# A nanobody against a Chitinophaga DUF4907 protein

Let's begin with a phenylalanine. It sits on a strand of our target, a DUF4907 domain-containing protein from Chitinophaga, and all three CDR loops of our starting nanobody reach it. Every structure and outcome we'll discuss is computed, and none has been tested at the bench.

Here is the target, possibly one domain of the full protein: MIKITKQRVFMIAGLLLLATILFQGWQRQQSAPAKMAVTGNIRLEPYAIGAGWGYRVYVNDRRFINQDQVPALSGKHVFANRDEAMRVGNLVVEKIRHQELPYVTIAELQALQVSAAVKE

And here is the starting nanobody: QVQLQESGGGLVQAGGSLRLSCAASGSISNMLAVDWDRQAPGKQRELVATITFNGSIYYADSVKGRFTISRDNAKNTVYLQMNSLKPEDTAVYYCNALSFGKHRVLANYWGQGTQVTVSS

This is the structural model for those sequences.
Amino acid sequence: MIKITKQRVFMIAGLLLLATILFQGWQRQQSAPAKMAVTGNIRLEPYAIGAGWGYRVYVNDRRFINQDQVPALSGKHVFANRDEAMRVGNLVVEKIRHQELPYVTIAELQALQVSAAVKE
Amino acid sequence: QVQLQESGGGLVQAGGSLRLSCAASGSISNMLAVDWDRQAPGKQRELVATITFNGSIYYADSVKGRFTISRDNAKNTVYLQMNSLKPEDTAVYYCNALSFGKHRVLANYWGQGTQVTVSS
Repeated sequence: MIKITKQRVFMIAGLLLLATILFQGWQRQQSAPAKMAVTGNIRLEPYAIGAGWGYRVYVNDRRFINQDQVPALSGKHVFANRDEAMRVGNLVVEKIRHQELPYVTIAELQALQVSAAVKE
Repeated sequence: QVQLQESGGGLVQAGGSLRLSCAASGSISNMLAVDWDRQAPGKQRELVATITFNGSIYYADSVKGRFTISRDNAKNTVYLQMNSLKPEDTAVYYCNALSFGKHRVLANYWGQGTQVTVSS
């Protein structure tokens, strides 16, 4: 038969109290908004600017990128049409989804047939 | 793992200036974005300013023309220069990074916040 002395009851109660305090502290940390991972809801939209186009990228409904010029080129070049802007924007989004910094190179602009990047 | 520490808050009279600093444990040039948010008592957290991986900048309308975000890659620090402060700017200011963390999961990482109090 198991006999529980007053001292063992006191120790068990103390351990349960400590465990409760630690669990409540752990639970408060789990409910804190800081350090919460963002699921990566990514949205891409085109927009008209001047005589051409740009694109915007949002992550979790916060504006991340507002691209009003063709990237990687010297000078101020807008995208000639909506389709060019969207082709480059989709590349940017796909890079983010593949966990890369979404730099765009001149070679990529040429491969996507962005008119400002194609030499005559 | 990204960790952020804010500093530079305090008490200032209306019309005054403060410069907040956000020191990062990871390279800020490898983060998709570093933001400043603020939260006043009883209000929702709002985005104040953003600087992205390639140096693009965005401001909330309420601070445009008064606040300037910048980064110093050598000191691995993002700054928020706040000029022409108003009592309405009173809040806890948080920096946060949109970055790939452990296991390359896209997430927002928050600092602990710094109090800014603007007296009339």

Numbering runs sequentially along each chain, with no antibody scheme. That phenylalanine is the target's Phe64, contacted by the binder's Leu32, Ala33, Phe53 and Leu98. Nearby, the target's Arg62 forms salt bridges with the binder's Asp35 and Asp37. Each step mutates the best design so far, the incumbent, and is judged against it.

## Phe53Gln with Tyr58Asp

We start in CDR2. The binder's Phe53 rests against the target's Phe64, Leu101, Pro102 and Tyr103, while its Tyr58 grazes the target's Arg63. According to the prediction, Phe53Gln with Tyr58Asp makes the binder far worse at holding the target. No reliable pose emerges. Losing aromatic packing is a plausible cause, but this step can't separate the two mutations.

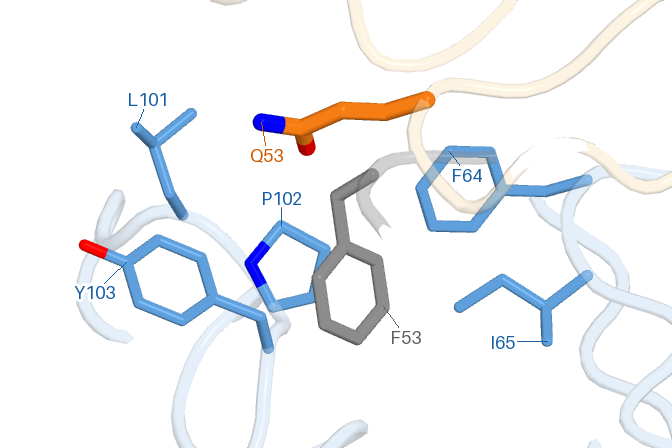
Phe53Gln beside the target's Phe64, Leu101, Pro102 and Tyr103, with the old side chain gray, the new one orange and target residues blue. Dashes in these pictures mark polar contacts in a single prediction; the text goes by what most predictions agree on, which may be fewer bonds.

## Phe53Ile

Now the ring facing that largely nonpolar patch becomes a branched hydrocarbon. For the binder carrying Phe53Ile, predicted association is disfavored relative to the incumbent. Its placement is uncertain, and we can only infer that being hydrophobic isn't enough here.

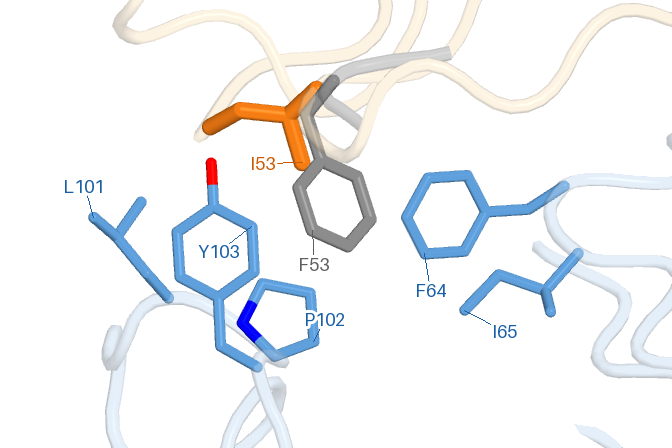
Phe53Ile with the target's Phe64, Leu101, Pro102 and Tyr103.

## Phe100Gln

Over in CDR3, the binder's Phe100 leans on the target's Gln99. Our computed read on Phe100Gln is that it seems to hurt binding badly. There's no dependable pose to inspect. Perhaps the ring covers that target loop in a way a flexible amide can't.

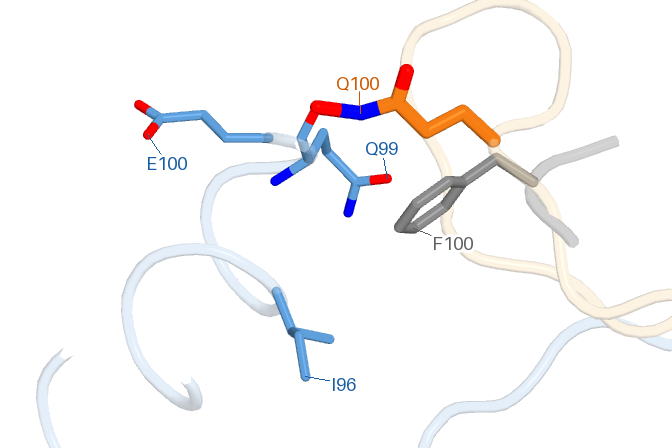
Phe100Gln near the target's Ile96, Gln99 and Glu100.

## Phe53Leu

Back to the binder's Phe53, against the target's Phe64 and the loop from Leu101 to Tyr103. The prediction says Phe53Leu leaves the binder much worse at holding on, with no convincing docked arrangement. Leucine, like isoleucine, lacks a flat face, which may be what the patch's rings need to lie against.

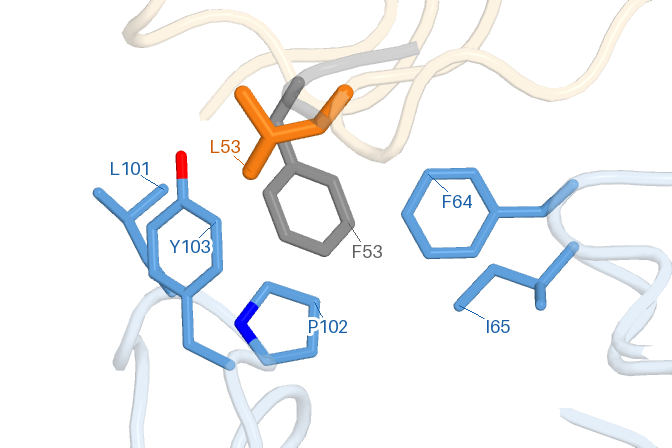
Phe53Leu with the target's Phe64, Leu101, Pro102 and Tyr103.

## Asn54Leu

Next door, the binder's Asn54 only brushes the target's Tyr103. With Asn54Leu, the modelled association is less favorable than the incumbent's. The pose becomes uncertain, and so light a contact doesn't explain why.

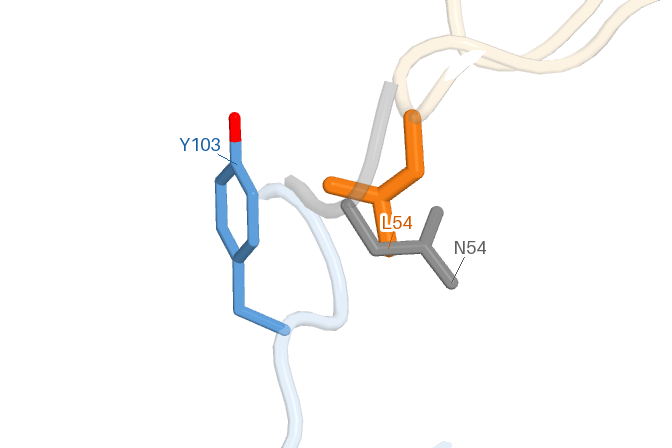
Asn54Leu beside the target's Tyr103.

## Phe53Gln

Here glutamine replaces the ring on the target's Phe64 patch, with the binder's Tyr58 left alone. Phe53Gln by itself looks very damaging to predicted binding, and again we get no trustworthy pose. So this mutation is enough for a large loss, presumably because a polar chain suits the patch poorly.

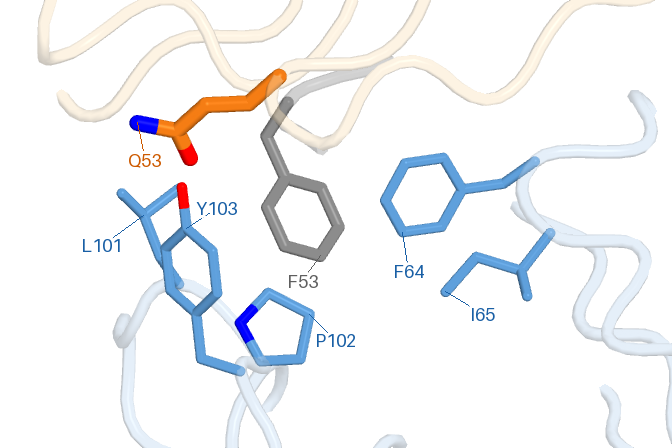
Phe53Gln, laid onto the earlier design's pose, with the target's Phe64, Leu101, Pro102 and Tyr103.

## Leu106Arg

In CDR3, the binder's Leu106 lightly touches the target's Val38, Gly40, Val59 and Ile96. According to the prediction, Leu106Arg makes the binder no better or worse at holding the target.

The pose shifts, and the arginine skims the target's Met36 and Val38. The binder's Phe100 gains the target's Glu100, while its Leu32 loses the target's Leu101 and its Arg104 loses Gln99. Those changes may roughly cancel. Our starting design remains the incumbent.

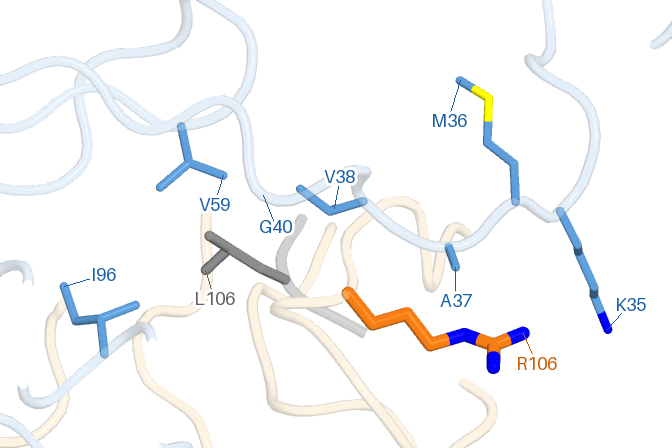
Leu106Arg among the target's Met36, Val38, Gly40, Val59 and Ile96.

## Gly101Ser

The binder's Gly101, also in CDR3, has no consistent contact with the target. For the binder carrying Gly101Ser, predicted association is favored over the incumbent, so we carry it forward.

The serine itself just grazes the target's Gln99. But the binder's Phe53 backbone now hydrogen-bonds to the target's Tyr103, its Phe100 meets Glu100, and its Leu106 settles on Ile42, though its Leu32 leaves the target's Leu101. Glycine is very flexible, so a small side chain may help by steadying the loop.

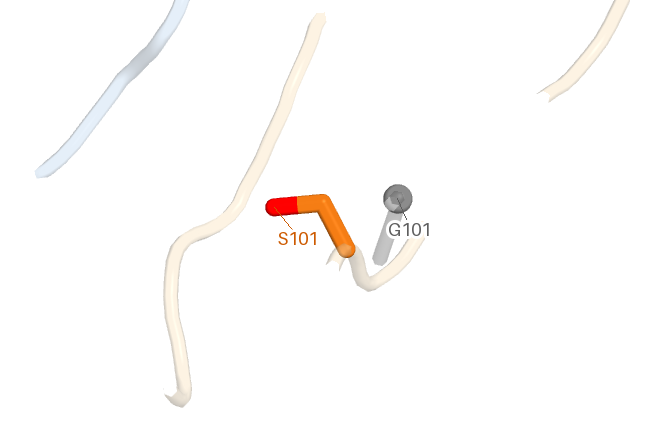
Gly101Ser, with the old binder laid onto the new pose and no target residue close enough to be drawn.

## Asn108Tyr

Further along CDR3, the binder's Asn108 makes a backbone-to-backbone hydrogen bond with the target's Ala37. In the model, Asn108Tyr seems to hurt binding, and we leave it behind.

The ring lies against the target's Val59 and Arg62, but the pose moves and that backbone bond goes. The binder's Tyr58 loses a hydrogen bond to the target's Asn66 backbone, and its Trp110 comes off Arg62, although its Leu32 regains the target's Leu101. In this setting, accommodating the ring apparently costs more than it returns.

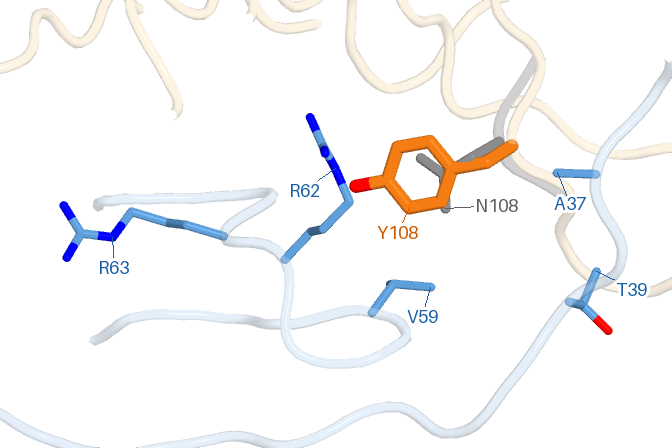
Asn108Tyr with the target's Ala37, Val59 and Arg62.

## Asn96Arg

At the base of CDR3, the binder's Asn96 makes glancing contact with the target's Arg62. By the prediction, Asn96Arg makes the binder far worse at holding the target, and no pose is credible. A bulky positive group here would plausibly repel Arg62 or compete for the binder's aspartates.

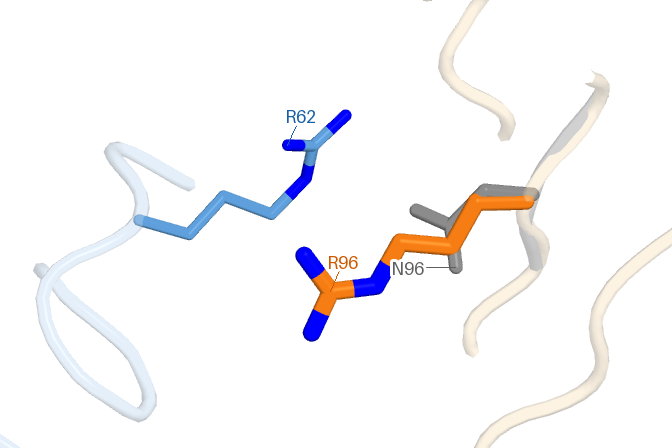
Asn96Arg, laid onto the earlier design's pose, beside the target's Arg62.

## Phe53Tyr with Leu106Ile

The binder's Phe53 still occupies its patch. Its Leu106 now contacts the target's Thr39, Ile42, Val59 and Ile96, and pairs backbones with Thr39. With Phe53Tyr and Leu106Ile together, computed association is favored over the incumbent. We keep both.

The tyrosine preserves the ring's packing and the backbone bond to the target's Tyr103, and adds a hydrogen bond to the backbone of Pro102. The isoleucine holds Ile42, Val59 and Ile96 but gives up Thr39. That new hydroxyl is a tempting explanation, but neither mutation is tried alone, so we can't assign credit.

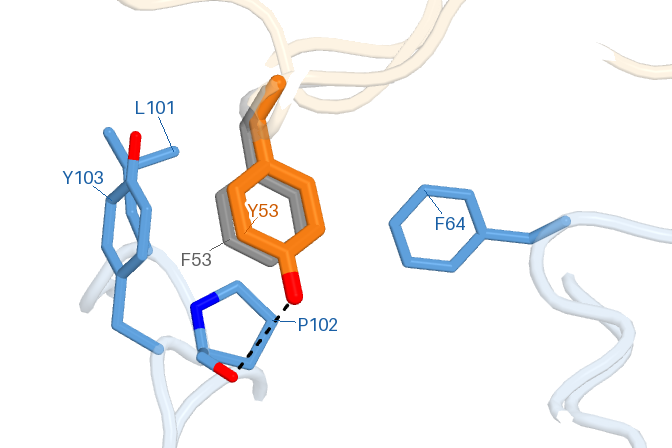
Phe53Tyr with the target's Phe64, Leu101, Pro102 and Tyr103.

## Asn54Leu beside Tyr53

In this incumbent, the binder's Asn54 still sits at the fringe of the target's Tyr103. The computed verdict is that Asn54Leu seems to hurt binding severely.

The leucine does pack against Tyr103. However, the binder's Tyr53 loses its backbone bond to that residue, and its Trp110 loses the target's Arg62. Both tries at leucine fare poorly, which suggests that asparagine supports the shape of the CDR2 turn.

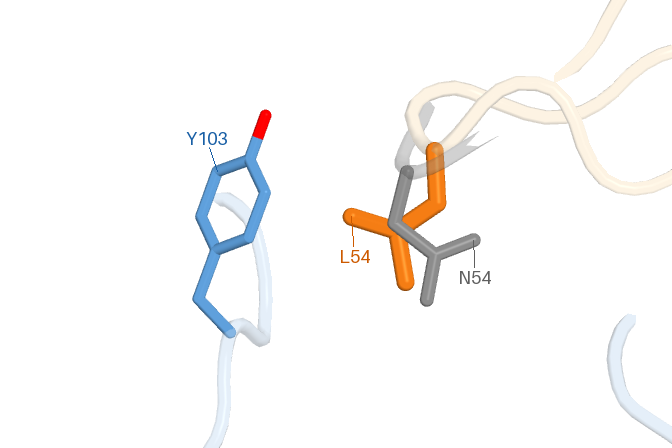
Asn54Leu against the target's Tyr103.

## Tyr53Val

The binder's Tyr53 covers the target's Phe64 patch and hydrogen-bonds with Pro102 and Tyr103. According to the prediction, Tyr53Val greatly weakens the binder's hold. The complex has no reliable arrangement. Valine offers neither ring nor hydroxyl, and is probably too short to span the patch.

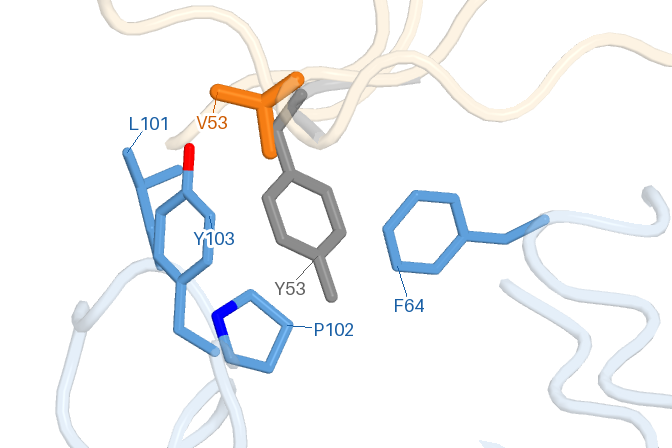
Tyr53Val, laid onto the earlier design's pose, with the target's Phe64, Leu101, Pro102 and Tyr103.

## Val105Gly

Returning to CDR3, the binder's Val105 sits against the target's Thr39 and Arg97. For the binder carrying Val105Gly, modelled association is on par with the incumbent, which stays. The glycine's backbone hydrogen-bonds to the target's Val38 backbone and to Gln99, perhaps making up for the lost packing.

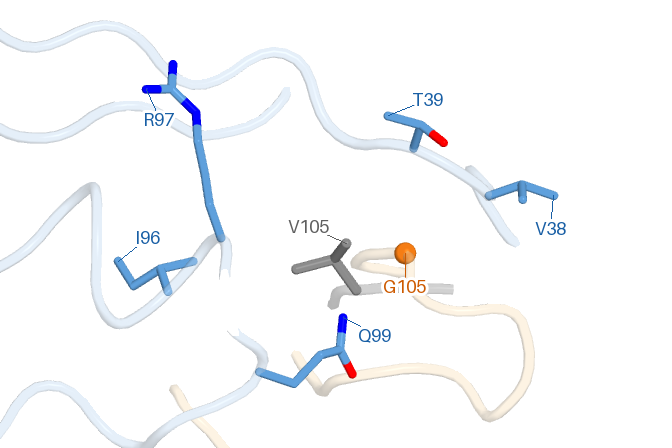
Val105Gly with the target's Val38, Thr39, Arg97 and Gln99.

## Val105Asn

Take that same valine, on the target's Thr39 and Arg97, and make it polar. In the prediction, Val105Asn seems to help binding, and it joins the incumbent.

The asparagine only skims the target's Val38, Thr39 and Gly40, while the binder's Ile106 gains a backbone hydrogen bond to the target's Asn60. Given the glycine result, valine's packing looks dispensable, and the benefit may lie in how the loop sits.

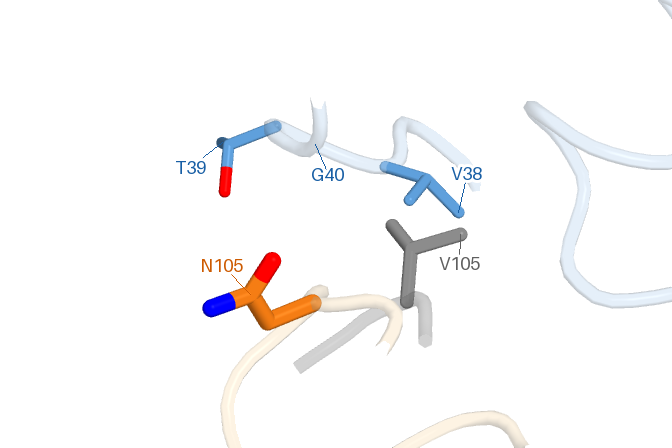
Val105Asn, with the old binder laid onto the new pose, near the target's Val38, Thr39 and Gly40.

## Asn108Tyr in the updated CDR3

By now the binder's Asn108 has only faint contact with the target's Asn60 and Arg62. According to the prediction, Asn108Tyr here makes the binder better at holding the target, and we adopt it.

The tyrosine again lies on the target's Val59 and Arg62, but now also hydrogen-bonds to Val59's backbone and pairs backbones with Val38. The binder's Leu32 gains the target's Ile96, its Phe100 gains Leu101, and its Asn105 backbone bonds to Gln99. Meanwhile, its Ile106 loses the Asn60 bond and its Trp110 leaves Arg62.

Why the reversal? Earlier, this mutation cost a backbone bond, and here it gains one. The intervening mutations may have repositioned the loop to suit the ring.

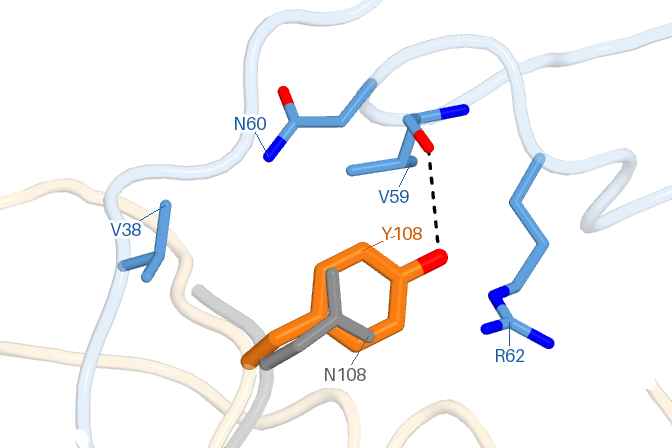
Asn108Tyr, with the old binder laid onto the new pose, among the target's Val38, Val59, Asn60 and Arg62.

## Ser101Leu

The binder's Ser101 just reaches the target's Gln99. With Ser101Leu, predicted association is disfavored relative to the incumbent, so serine stays.

The leucine touches Gln99 just as lightly. The binder's Ala107 picks up the target's Val38, but its Tyr108 loses the backbone pairing there and its Tyr109 comes off Ala37. Serine beats both glycine and leucine, so this position may shape the loop best when small and polar.

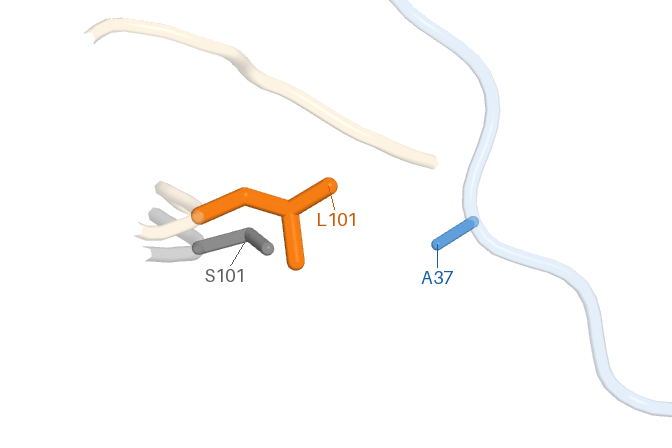
Ser101Leu, with the old binder laid onto the new pose, shown with the target's Ala37.

## Tyr53Ser

The binder's Tyr53 offers the target's Phe64 patch both a ring and a hydroxyl, whereas serine has only the hydroxyl. In the model, Tyr53Ser seems to hurt binding heavily, and the incumbent stands.

The backbone bond to the target's Tyr103 survives, but the packing and the Pro102 bond vanish. The pose shifts, and the binder's Ile106 loses the target's Gly40 and Val59. The ring apparently helps seat even CDR3.

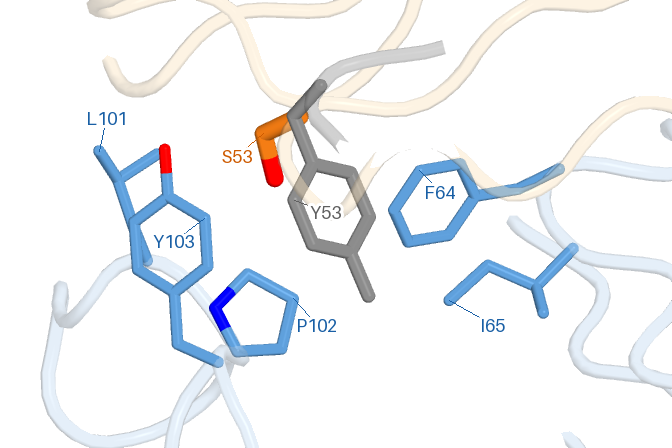
Tyr53Ser with the target's Phe64, Leu101, Pro102 and Tyr103.

## What this target wants

Our best design carries Phe53Tyr, Gly101Ser, Val105Asn, Leu106Ile and Asn108Tyr. It is predicted to bind far better than the start, with a confidently modelled interface.

Here is its sequence: QVQLQESGGGLVQAGGSLRLSCAASGSISNMLAVDWDRQAPGKQRELVATITYNGSIYYADSVKGRFTISRDNAKNTVYLQMNSLKPEDTAVYYCNALSFSKHRNIAYYWGQGTQVTVSS

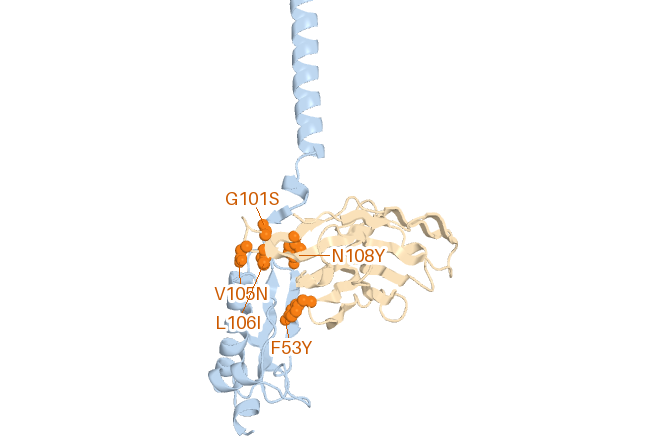
The whole final complex, with the target pale blue, the binder pale orange and side chains that differ from the start as orange spheres.

So what do the predictions favor? First, an aromatic ring at binder position 53, over the target's Phe64, Leu101, Pro102 and Tyr103. Every nonaromatic replacement fares worse. They also favor keeping the binder's Phe100 against the target's Ile96 and the Gln99 loop.

Second, they favor a CDR3 that meets the target's backbone. The binder's Ile106, Tyr108 and neighboring framework Trp110 pair with the target's Gly40, Val38 and Met36, respectively. Ile106 adds nonpolar packing on Ile42, Val59 and Ile96, and Tyr108 covers Val59 and Arg62, though that tyrosine pays off only in the later background. Small polar residues suit binder positions 101 and 105.

Third, the best model keeps the binder's Asp35 and Asp37 paired with the target's Arg62, although no step tests them. The predictions argue against arginine at nearby binder position 96, and against leucine at binder positions 54 and 101, where extra hydrophobic bulk comes with lost backbone hydrogen bonds next door or further along the loop.